User: The target is the bacterial protein GrpE: MKSKRQKVKGKNGDKQSLASQSPGKVHEELETVKGMLVRALADYDNLSKRVDRERRDLGKIVSIGVIIKLLPILDNLESAQVHLQDQGLAISIVEFKKVLNEEGLIEIRPKVGDEFNEQTMEAIEVVKGGSNNRVSEVVLAGWRYGGSSMQSDGTIVRHVKVKVTKKLWEK
The starting binder is an antibody Fv: VH: QVKLVESGGGVVQPGRSLRLSCEASGFTVSDAIMHWVRQAPGKGLEWVAVITAKGGNKYYADSVKGRFTISRDNSKNTVFMQMDSLRAEDTAVYYCHRFDPYDPPFFDYWGQGTLVTVSS VL: DIQMTQSPSTLSASVGDRVTITCRASQFILDNVAWYQQKPGKAPKLLIYKADNLKSGVPSRFSGSGSETHFTLTISSLQPDDVATYYCQEYLLLTATFGQGTKVEIK

A model of the two together, with the target as the first chain:
Amino acid sequence: MKSKRQKVKGKNGDKQSLASQSPGKVHEELETVKGMLVRALADYDNLSKRVDRERRDLGKIVSIGVIIKLLPILDNLESAQVHLQDQGLAISIVEFKKVLNEEGLIEIRPKVGDEFNEQTMEAIEVVKGGSNNRVSEVVLAGWRYGGSSMQSDGTIVRHVKVKVTKKLWEK
Amino acid sequence: QVKLVESGGGVVQPGRSLRLSCEASGFTVSDAIMHWVRQAPGKGLEWVAVITAKGGNKYYADSVKGRFTISRDNSKNTVFMQMDSLRAEDTAVYYCHRFDPYDPPFFDYWGQGTLVTVSS
Amino acid sequence: DIQMTQSPSTLSASVGDRVTITCRASQFILDNVAWYQQKPGKAPKLLIYKADNLKSGVPSRFSGSGSETHFTLTISSLQPDDVATYYCQEYLLLTATFGQGTKVEIK
Repeated sequence: MKSKRQKVKGKNGDKQSLASQSPGKVHEELETVKGMLVRALADYDNLSKRVDRERRDLGKIVSIGVIIKLLPILDNLESAQVHLQDQGLAISIVEFKKVLNEEGLIEIRPKVGDEFNEQTMEAIEVVKGGSNNRVSEVVLAGWRYGGSSMQSDGTIVRHVKVKVTKKLWEK
Repeated sequence: QVKLVESGGGVVQPGRSLRLSCEASGFTVSDAIMHWVRQAPGKGLEWVAVITAKGGNKYYADSVKGRFTISRDNSKNTVFMQMDSLRAEDTAVYYCHRFDPYDPPFFDYWGQGTLVTVSS
Repeated sequence: DIQMTQSPSTLSASVGDRVTITCRASQFILDNVAWYQQKPGKAPKLLIYKADNLKSGVPSRFSGSGSETHFTLTISSLQPDDVATYYCQEYLLLTATFGQGTKVEIK
């Protein structure tokens, strides 16, 4: 192994340095190296903190990706529970939602009669009604990541699926 | 036009039994989750029992478990509560309550209540 | 078993005052809380379900908030018609538990 790098020194370059051998020059070089070391240690600490933050952020992204795939399963369990009315399934659904809430996910459930809001809702069907653009039925709850449970801030993970009313001309 | 009518209340001595009835109209009781809720004079509401629509599963408050039995007769569209081994602390107005935990705004109906007095 | 601890037991306020009633669950119940109003000699009446959803026909001065274990009912401007006893109810599973009640009075 060895790197045998031929030292291309100009034929005079090797003698540089009485200045580099003087006590004042050596001390100055030592203080420069100490300064470089302090800076490198600070840079390492800053990088380490940044890497830790980025690792946590990536872990959240991966977890949310898996959670999104689990949401239809929760929907199926809830739909089954409306019919089954079983206490054991009720407990399981509650624990599922508790885990989602611990991960920062909050359910979005508009009321029948609310104004349609395309930022949080997806209209999957239009039905005849007395007013335009009102929620007639919540078909599937939406979910958001972050924000307050009492406010609709945060990032939309899944839009609410609703049926909306339209005042139809039929004559 | 949903209506719930309780009956069967009265004055009884401790250790005796009563059967309460809740006759429903405007909906089919076998499609509903039905509860009994009681209120002692001057006191708060106390949940007592539930019968589910599907499977007819029954659950009871600890205070009445083993003494009270909820049931229904779908041919009469009526929910019953058999109350055995009655005690003075069972004295209350008993309400029949339709409540669906999965869709509460459309299924919250109360009867007028029937008074049960347990005293010597 | 889930316990619902409601406070205060009695509340006196003037017409137009903001009134807040609290209910605390002994364990996590999501948002499965309902609020009822009961006037003397009458059956209870549902006001709020799912912690913060106002039932149709209930005046907009009523509102609910909270999640997990801490819940509130607020009357933004108390009216004489609001003199009643108020109850919270958890309905996490197929059973139920009521709070002890809060009697609201006008000064």
How does it sit on the target?

Expert: The heavy chain gathers around GrpE's loop residue Gln85. The light chain lies along the helix from Gln87 to Lys98 and reaches Lys111. Binder residues carry H: or L: for heavy or light, and target residues have no prefix. Numbering is sequential along each chain, not by an antibody scheme. All structures and binding changes here are computational predictions, not observations. Each design is compared with the reference, the best so far.

User: What happens with H:p.Tyr102Thr + L:p.Asp31Glu?

Expert: H:Tyr102 in CDR-H3 rests against Gln81 and hydrogen-bonds to it, while L:Asp31 in CDR-L1 has no stable contact. The design scores below the reference. No reliable pose emerges. Threonine may be too short to reach Gln81, but either mutation could be responsible.

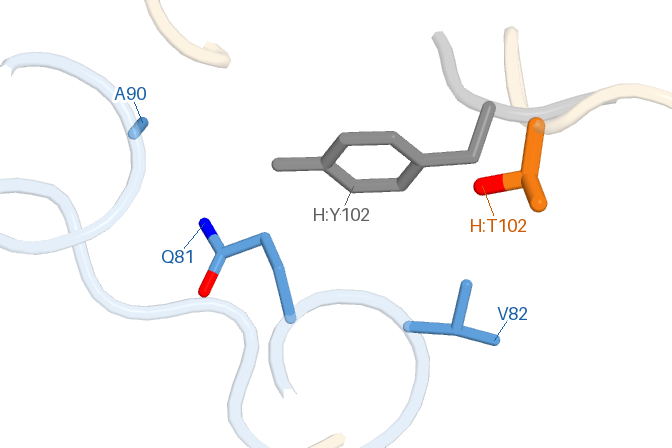
H:p.Tyr102Thr overlaid on the earlier pose near Gln81, Val82 and Ala90, with the old side chain gray, the new one orange and target residues blue. In every panel, a dashed line is a polar contact in that particular model; the text follows the consensus of the predictions, so the two can differ.

User: And H:p.Ala53Gly?

Expert: H:Ala53 in CDR-H2 makes a backbone hydrogen bond to Gln85. The design scores about level with the reference and is not kept. Glycine preserves the bond, which needs no side chain.

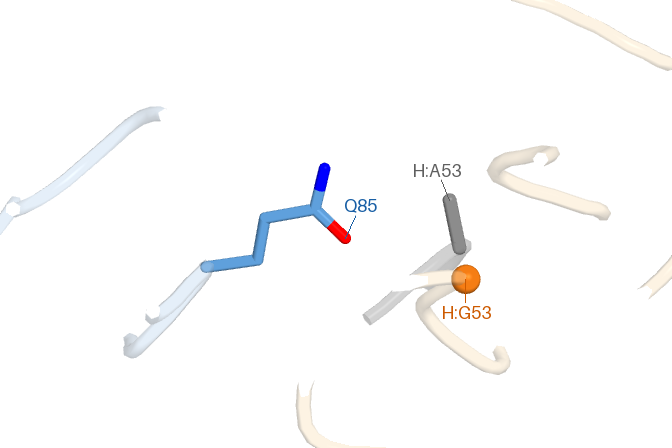
H:p.Ala53Gly beside Gln85.

User: What about H:p.Lys54Ile + L:p.Leu94Phe?

Expert: H:Lys54 in CDR-H2 touches His83 and Gln85, and L:Leu94 in CDR-L3 lies against Gln85, Asp86 and Gln87. Their backbones bond to Gln85 and Gln87, respectively. This pair scores below the reference. Its placement is uncertain, though branching or extra bulk may fit poorly against this polar stretch.

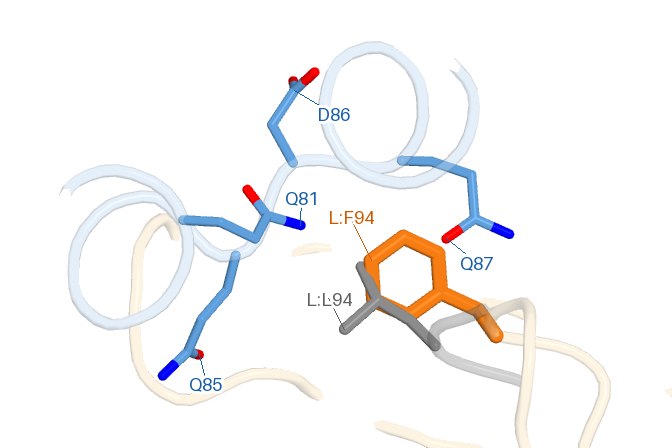
L:p.Leu94Phe overlaid on the earlier pose, with Gln81, Gln85, Asp86 and Gln87.

User: How does H:p.Asp103Arg + L:p.Asn32Tyr fare?

Expert: Neither H:Asp103 in CDR-H3 nor L:Asn32 in CDR-L1 touches GrpE consistently. The result scores below the reference, which remains the starting design. Without a dependable pose, contacts cannot explain why.

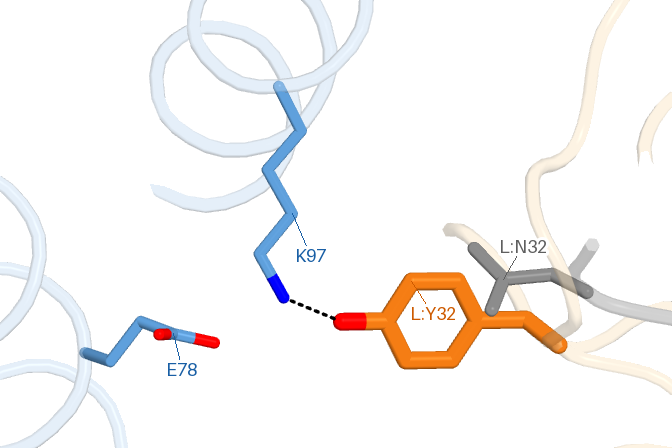
L:p.Asn32Tyr with Glu78 and Lys97.

User: What does L:p.Asn53Trp do?

Expert: L:Asn53 in CDR-L2 sits against Lys111. The design scores above the reference and replaces it. Tryptophan covers both Pro110 and Lys111, probably because its broad ring suits proline and the hydrocarbon part of lysine. Elsewhere, H:Asn57 gains a hydrogen bond to the Leu84 backbone, and L:Phe28 meets Val94 as L:Leu30 leaves it.

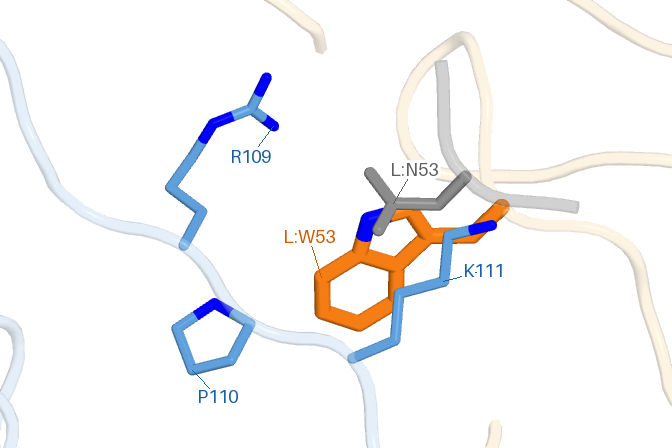
L:p.Asn53Trp with Arg109, Pro110 and Lys111.

User: And L:p.Leu92Ile + L:p.Leu93Ile?

Expert: In CDR-L3, L:Leu92 touches Val94, while L:Leu93 touches Gln87 and Ile91 and bonds to Gln87 through its backbone. Together the mutations score above the reference, and both carry forward. L:Ile92 stays on Val94. L:Ile93 keeps the backbone bond and now lies against Ala90 and Ile91. Isoleucine's shape may better match this hydrophobic helix face, though neither mutation can be credited alone.

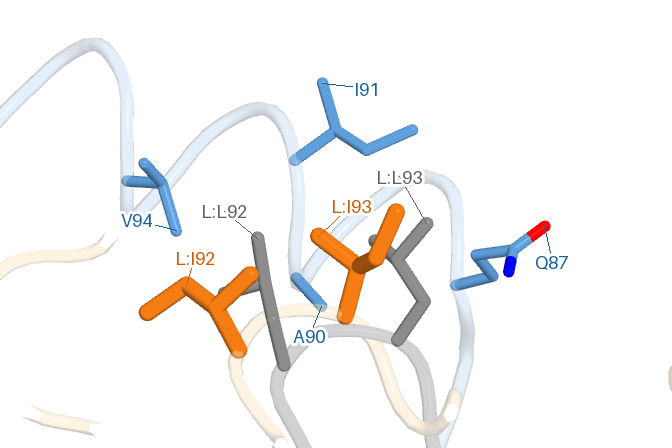
L:p.Leu92Ile + L:p.Leu93Ile with Gln87, Ala90, Ile91 and Val94.

User: What about L:p.Leu30Gln?

Expert: L:Leu30 in CDR-L1 leans on Lys97. Glutamine scores above the reference, so this design takes over. The new amide hydrogen-bonds to Lys97 and Glu107, suggesting that this charged patch prefers a polar partner to a hydrocarbon.

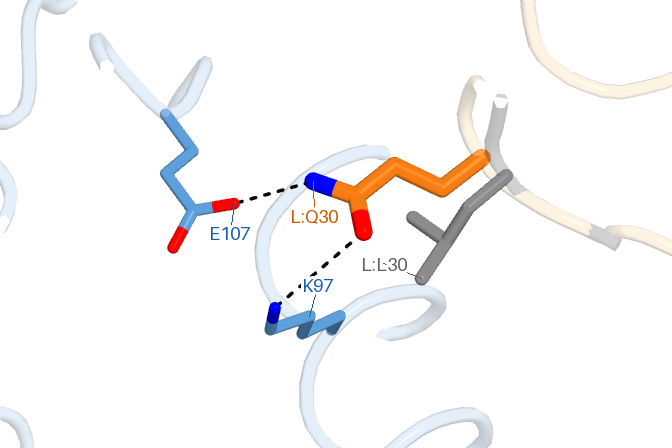
L:p.Leu30Gln with Lys97 and Glu107.

User: How does H:p.Ala53Gly do on this reference?

Expert: H:Ala53 still bonds to Gln85 through its backbone. This time the design scores below the reference. The bond survives, so contacts do not explain the drop. The same mutation can evidently fare differently in another background.

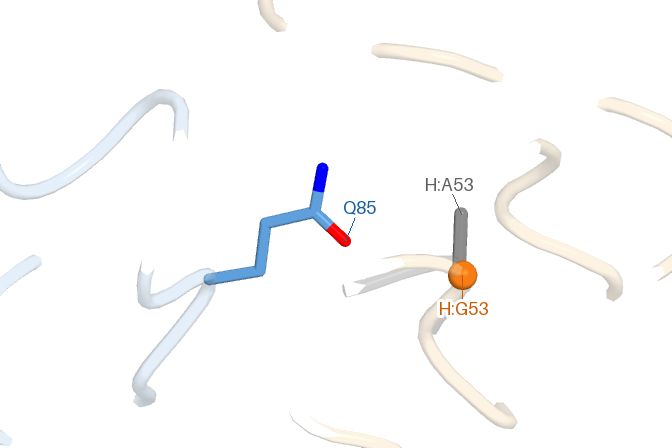
H:p.Ala53Gly and nearby Gln85.

User: What happens with L:p.Thr95Asn?

Expert: L:Thr95 in CDR-L3 only grazes Gln87. The mutation scores below the reference. Asparagine gains a hydrogen bond to Gln87, but the backbone bond to that residue shifts from L:Ile93 to L:Leu94, and L:Phe28 loses Val94. The rearrangement may cost more than the new bond provides.

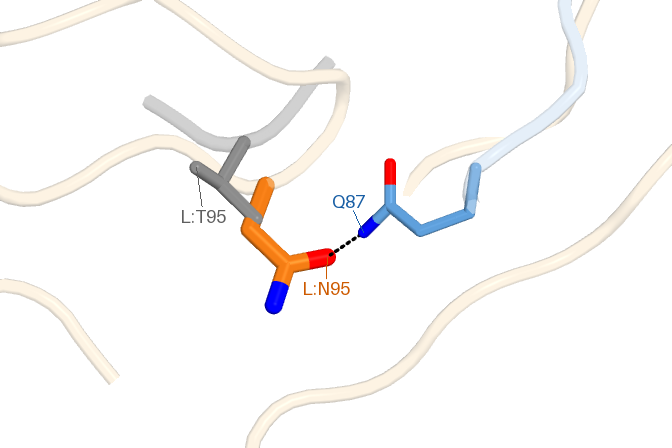
L:p.Thr95Asn beside Gln87.

User: And H:p.Asn57Pro + L:p.Leu94Tyr?

Expert: H:Asn57 in CDR-H2 hydrogen-bonds to the backbone of Leu84 and Gln85, and L:Leu94 contacts Gln85 through Asp86 to Gln87. The combination scores below the reference. Proline, unable to donate hydrogen bonds, merely rests on Gln85, while tyrosine touches Gln81 and Gln85. H:Ile33 and H:Lys54 also lose contacts. A disturbed hold around Gln85 is a plausible cause, from either mutation or both.

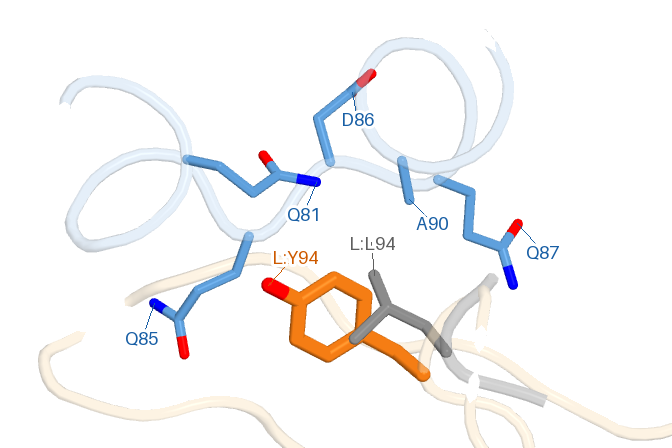
L:p.Leu94Tyr with Gln81, Gln85, Asp86, Gln87 and Ala90.

User: What does H:p.Ile33Thr + H:p.Lys54Thr do?

Expert: H:Ile33 in CDR-H1 presses against Gln85. H:Lys54 touches His83 and Gln85, with a backbone bond to the latter. This design scores far below the reference. H:Thr33 forms a hydrogen bond to Gln85, but H:Thr54 retains only His83, and H:Tyr102 also loses Gln85. The shorter side chains probably leave that glutamine less well enclosed, though their effects cannot be separated.

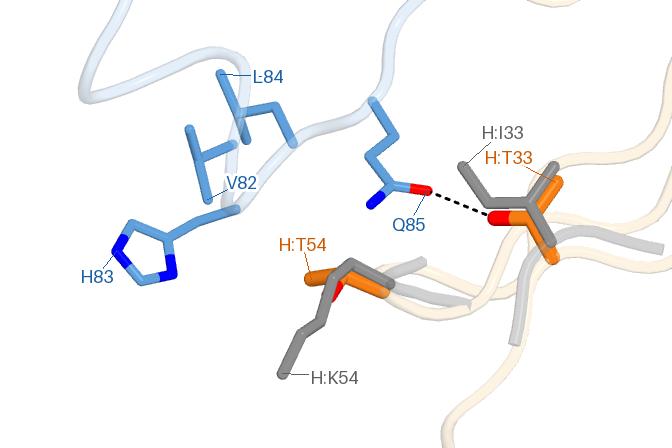
H:p.Ile33Thr + H:p.Lys54Thr with Val82, His83, Leu84 and Gln85.

User: What about L:p.Asn32Tyr alone?

Expert: L:Asn32 has no lasting contact with GrpE. The design scores roughly even with the reference and is not adopted. Tyrosine hydrogen-bonds to Lys97 and CDR-L3 gains contacts with Gln87, but H:Lys54 lets go of His83 and Gln85. The gains and losses may cancel.

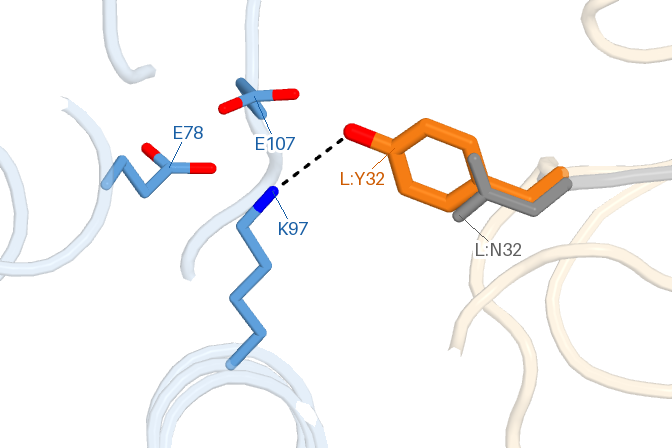
L:p.Asn32Tyr with Glu78, Lys97 and Glu107.

User: How does L:p.Phe28Leu fare?

Expert: L:Phe28 in CDR-L1 spans Val94, Lys97, Lys98 and Asn101. Leucine scores far below the reference. It makes no stable contact, L:Gln30 loses its bonds to Lys97 and Glu107, and framework residue L:Ser67 loses its bond to Ser149. The ring likely both covers the helix and holds its own loop in position.

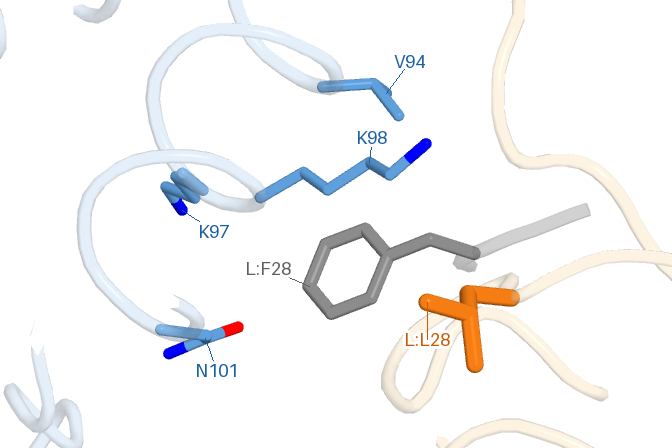
L:p.Phe28Leu with Val94, Lys97, Lys98 and Asn101.

User: And H:p.Tyr59His?

Expert: H:Tyr59 in CDR-H2 lies against Gln87 and hydrogen-bonds to its backbone. With histidine, the design scores below the reference. The smaller ring still touches and bonds to Gln87, but no longer to its backbone, which may require tyrosine's longer reach.

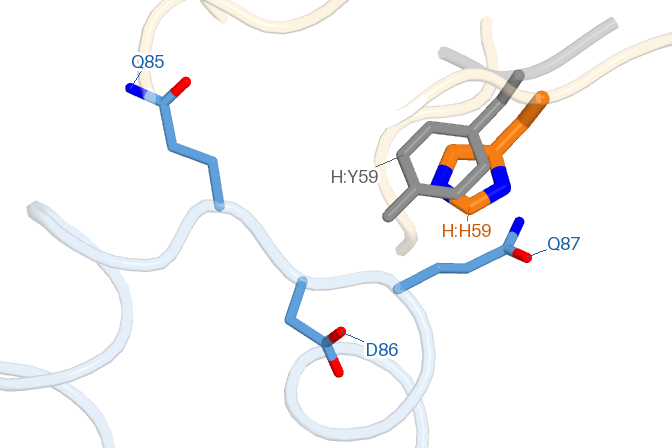
H:p.Tyr59His with Gln85, Asp86 and Gln87.

User: Which design is best overall?

Expert: The one carrying L:p.Leu30Gln + L:p.Asn53Trp + L:p.Leu92Ile + L:p.Leu93Ile. It scores far above the starting design, and its interface is predicted with confidence.
Its sequence is: VH: QVKLVESGGGVVQPGRSLRLSCEASGFTVSDAIMHWVRQAPGKGLEWVAVITAKGGNKYYADSVKGRFTISRDNSKNTVFMQMDSLRAEDTAVYYCHRFDPYDPPFFDYWGQGTLVTVSS VL: DIQMTQSPSTLSASVGDRVTITCRASQFIQDNVAWYQQKPGKAPKLLIYKADWLKSGVPSRFSGSGSETHFTLTISSLQPDDVATYYCQEYIILTATFGQGTKVEIK

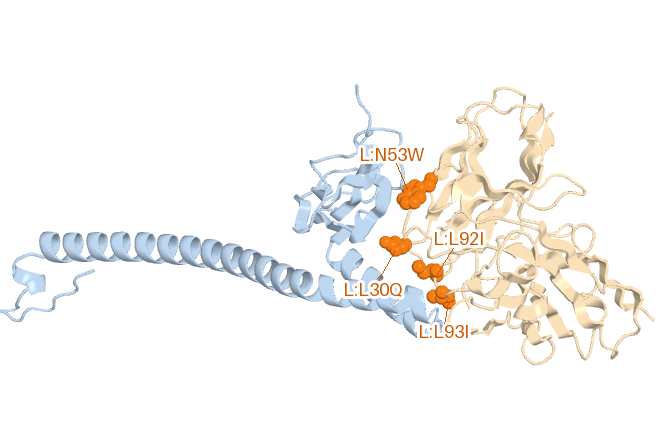
The final complex, with GrpE pale blue, the binder pale orange and the side chains that differ from the start as orange spheres.

User: What does this target want from a binder?

Expert: On the light chain, the predictions favor an aromatic ring at L:28 against the helix, a hydrogen-bonding amide at L:30 for Lys97 and Glu107, and a broad ring at L:53 over Pro110 and Lys111. They also favor the isoleucine pair at L:92 and L:93 against Ala90, Ile91 and Val94.

From Gln81 to Gln87, they favor keeping the original residues: H:Ile33, H:Lys54 and L:Leu94 for packing, H:Ala53 over glycine, and H:Asn57, H:Tyr59 and H:Tyr102 for hydrogen bonds. Several of these are changed only in pairs, so their individual roles are less certain.

The predictions argue against shrinking L:Phe28 or H:Tyr59 and, more tentatively, against aromatics at L:94. A new hydrogen bond is not expected to improve binding here when it comes at the expense of established contacts around Gln85 or along the helix.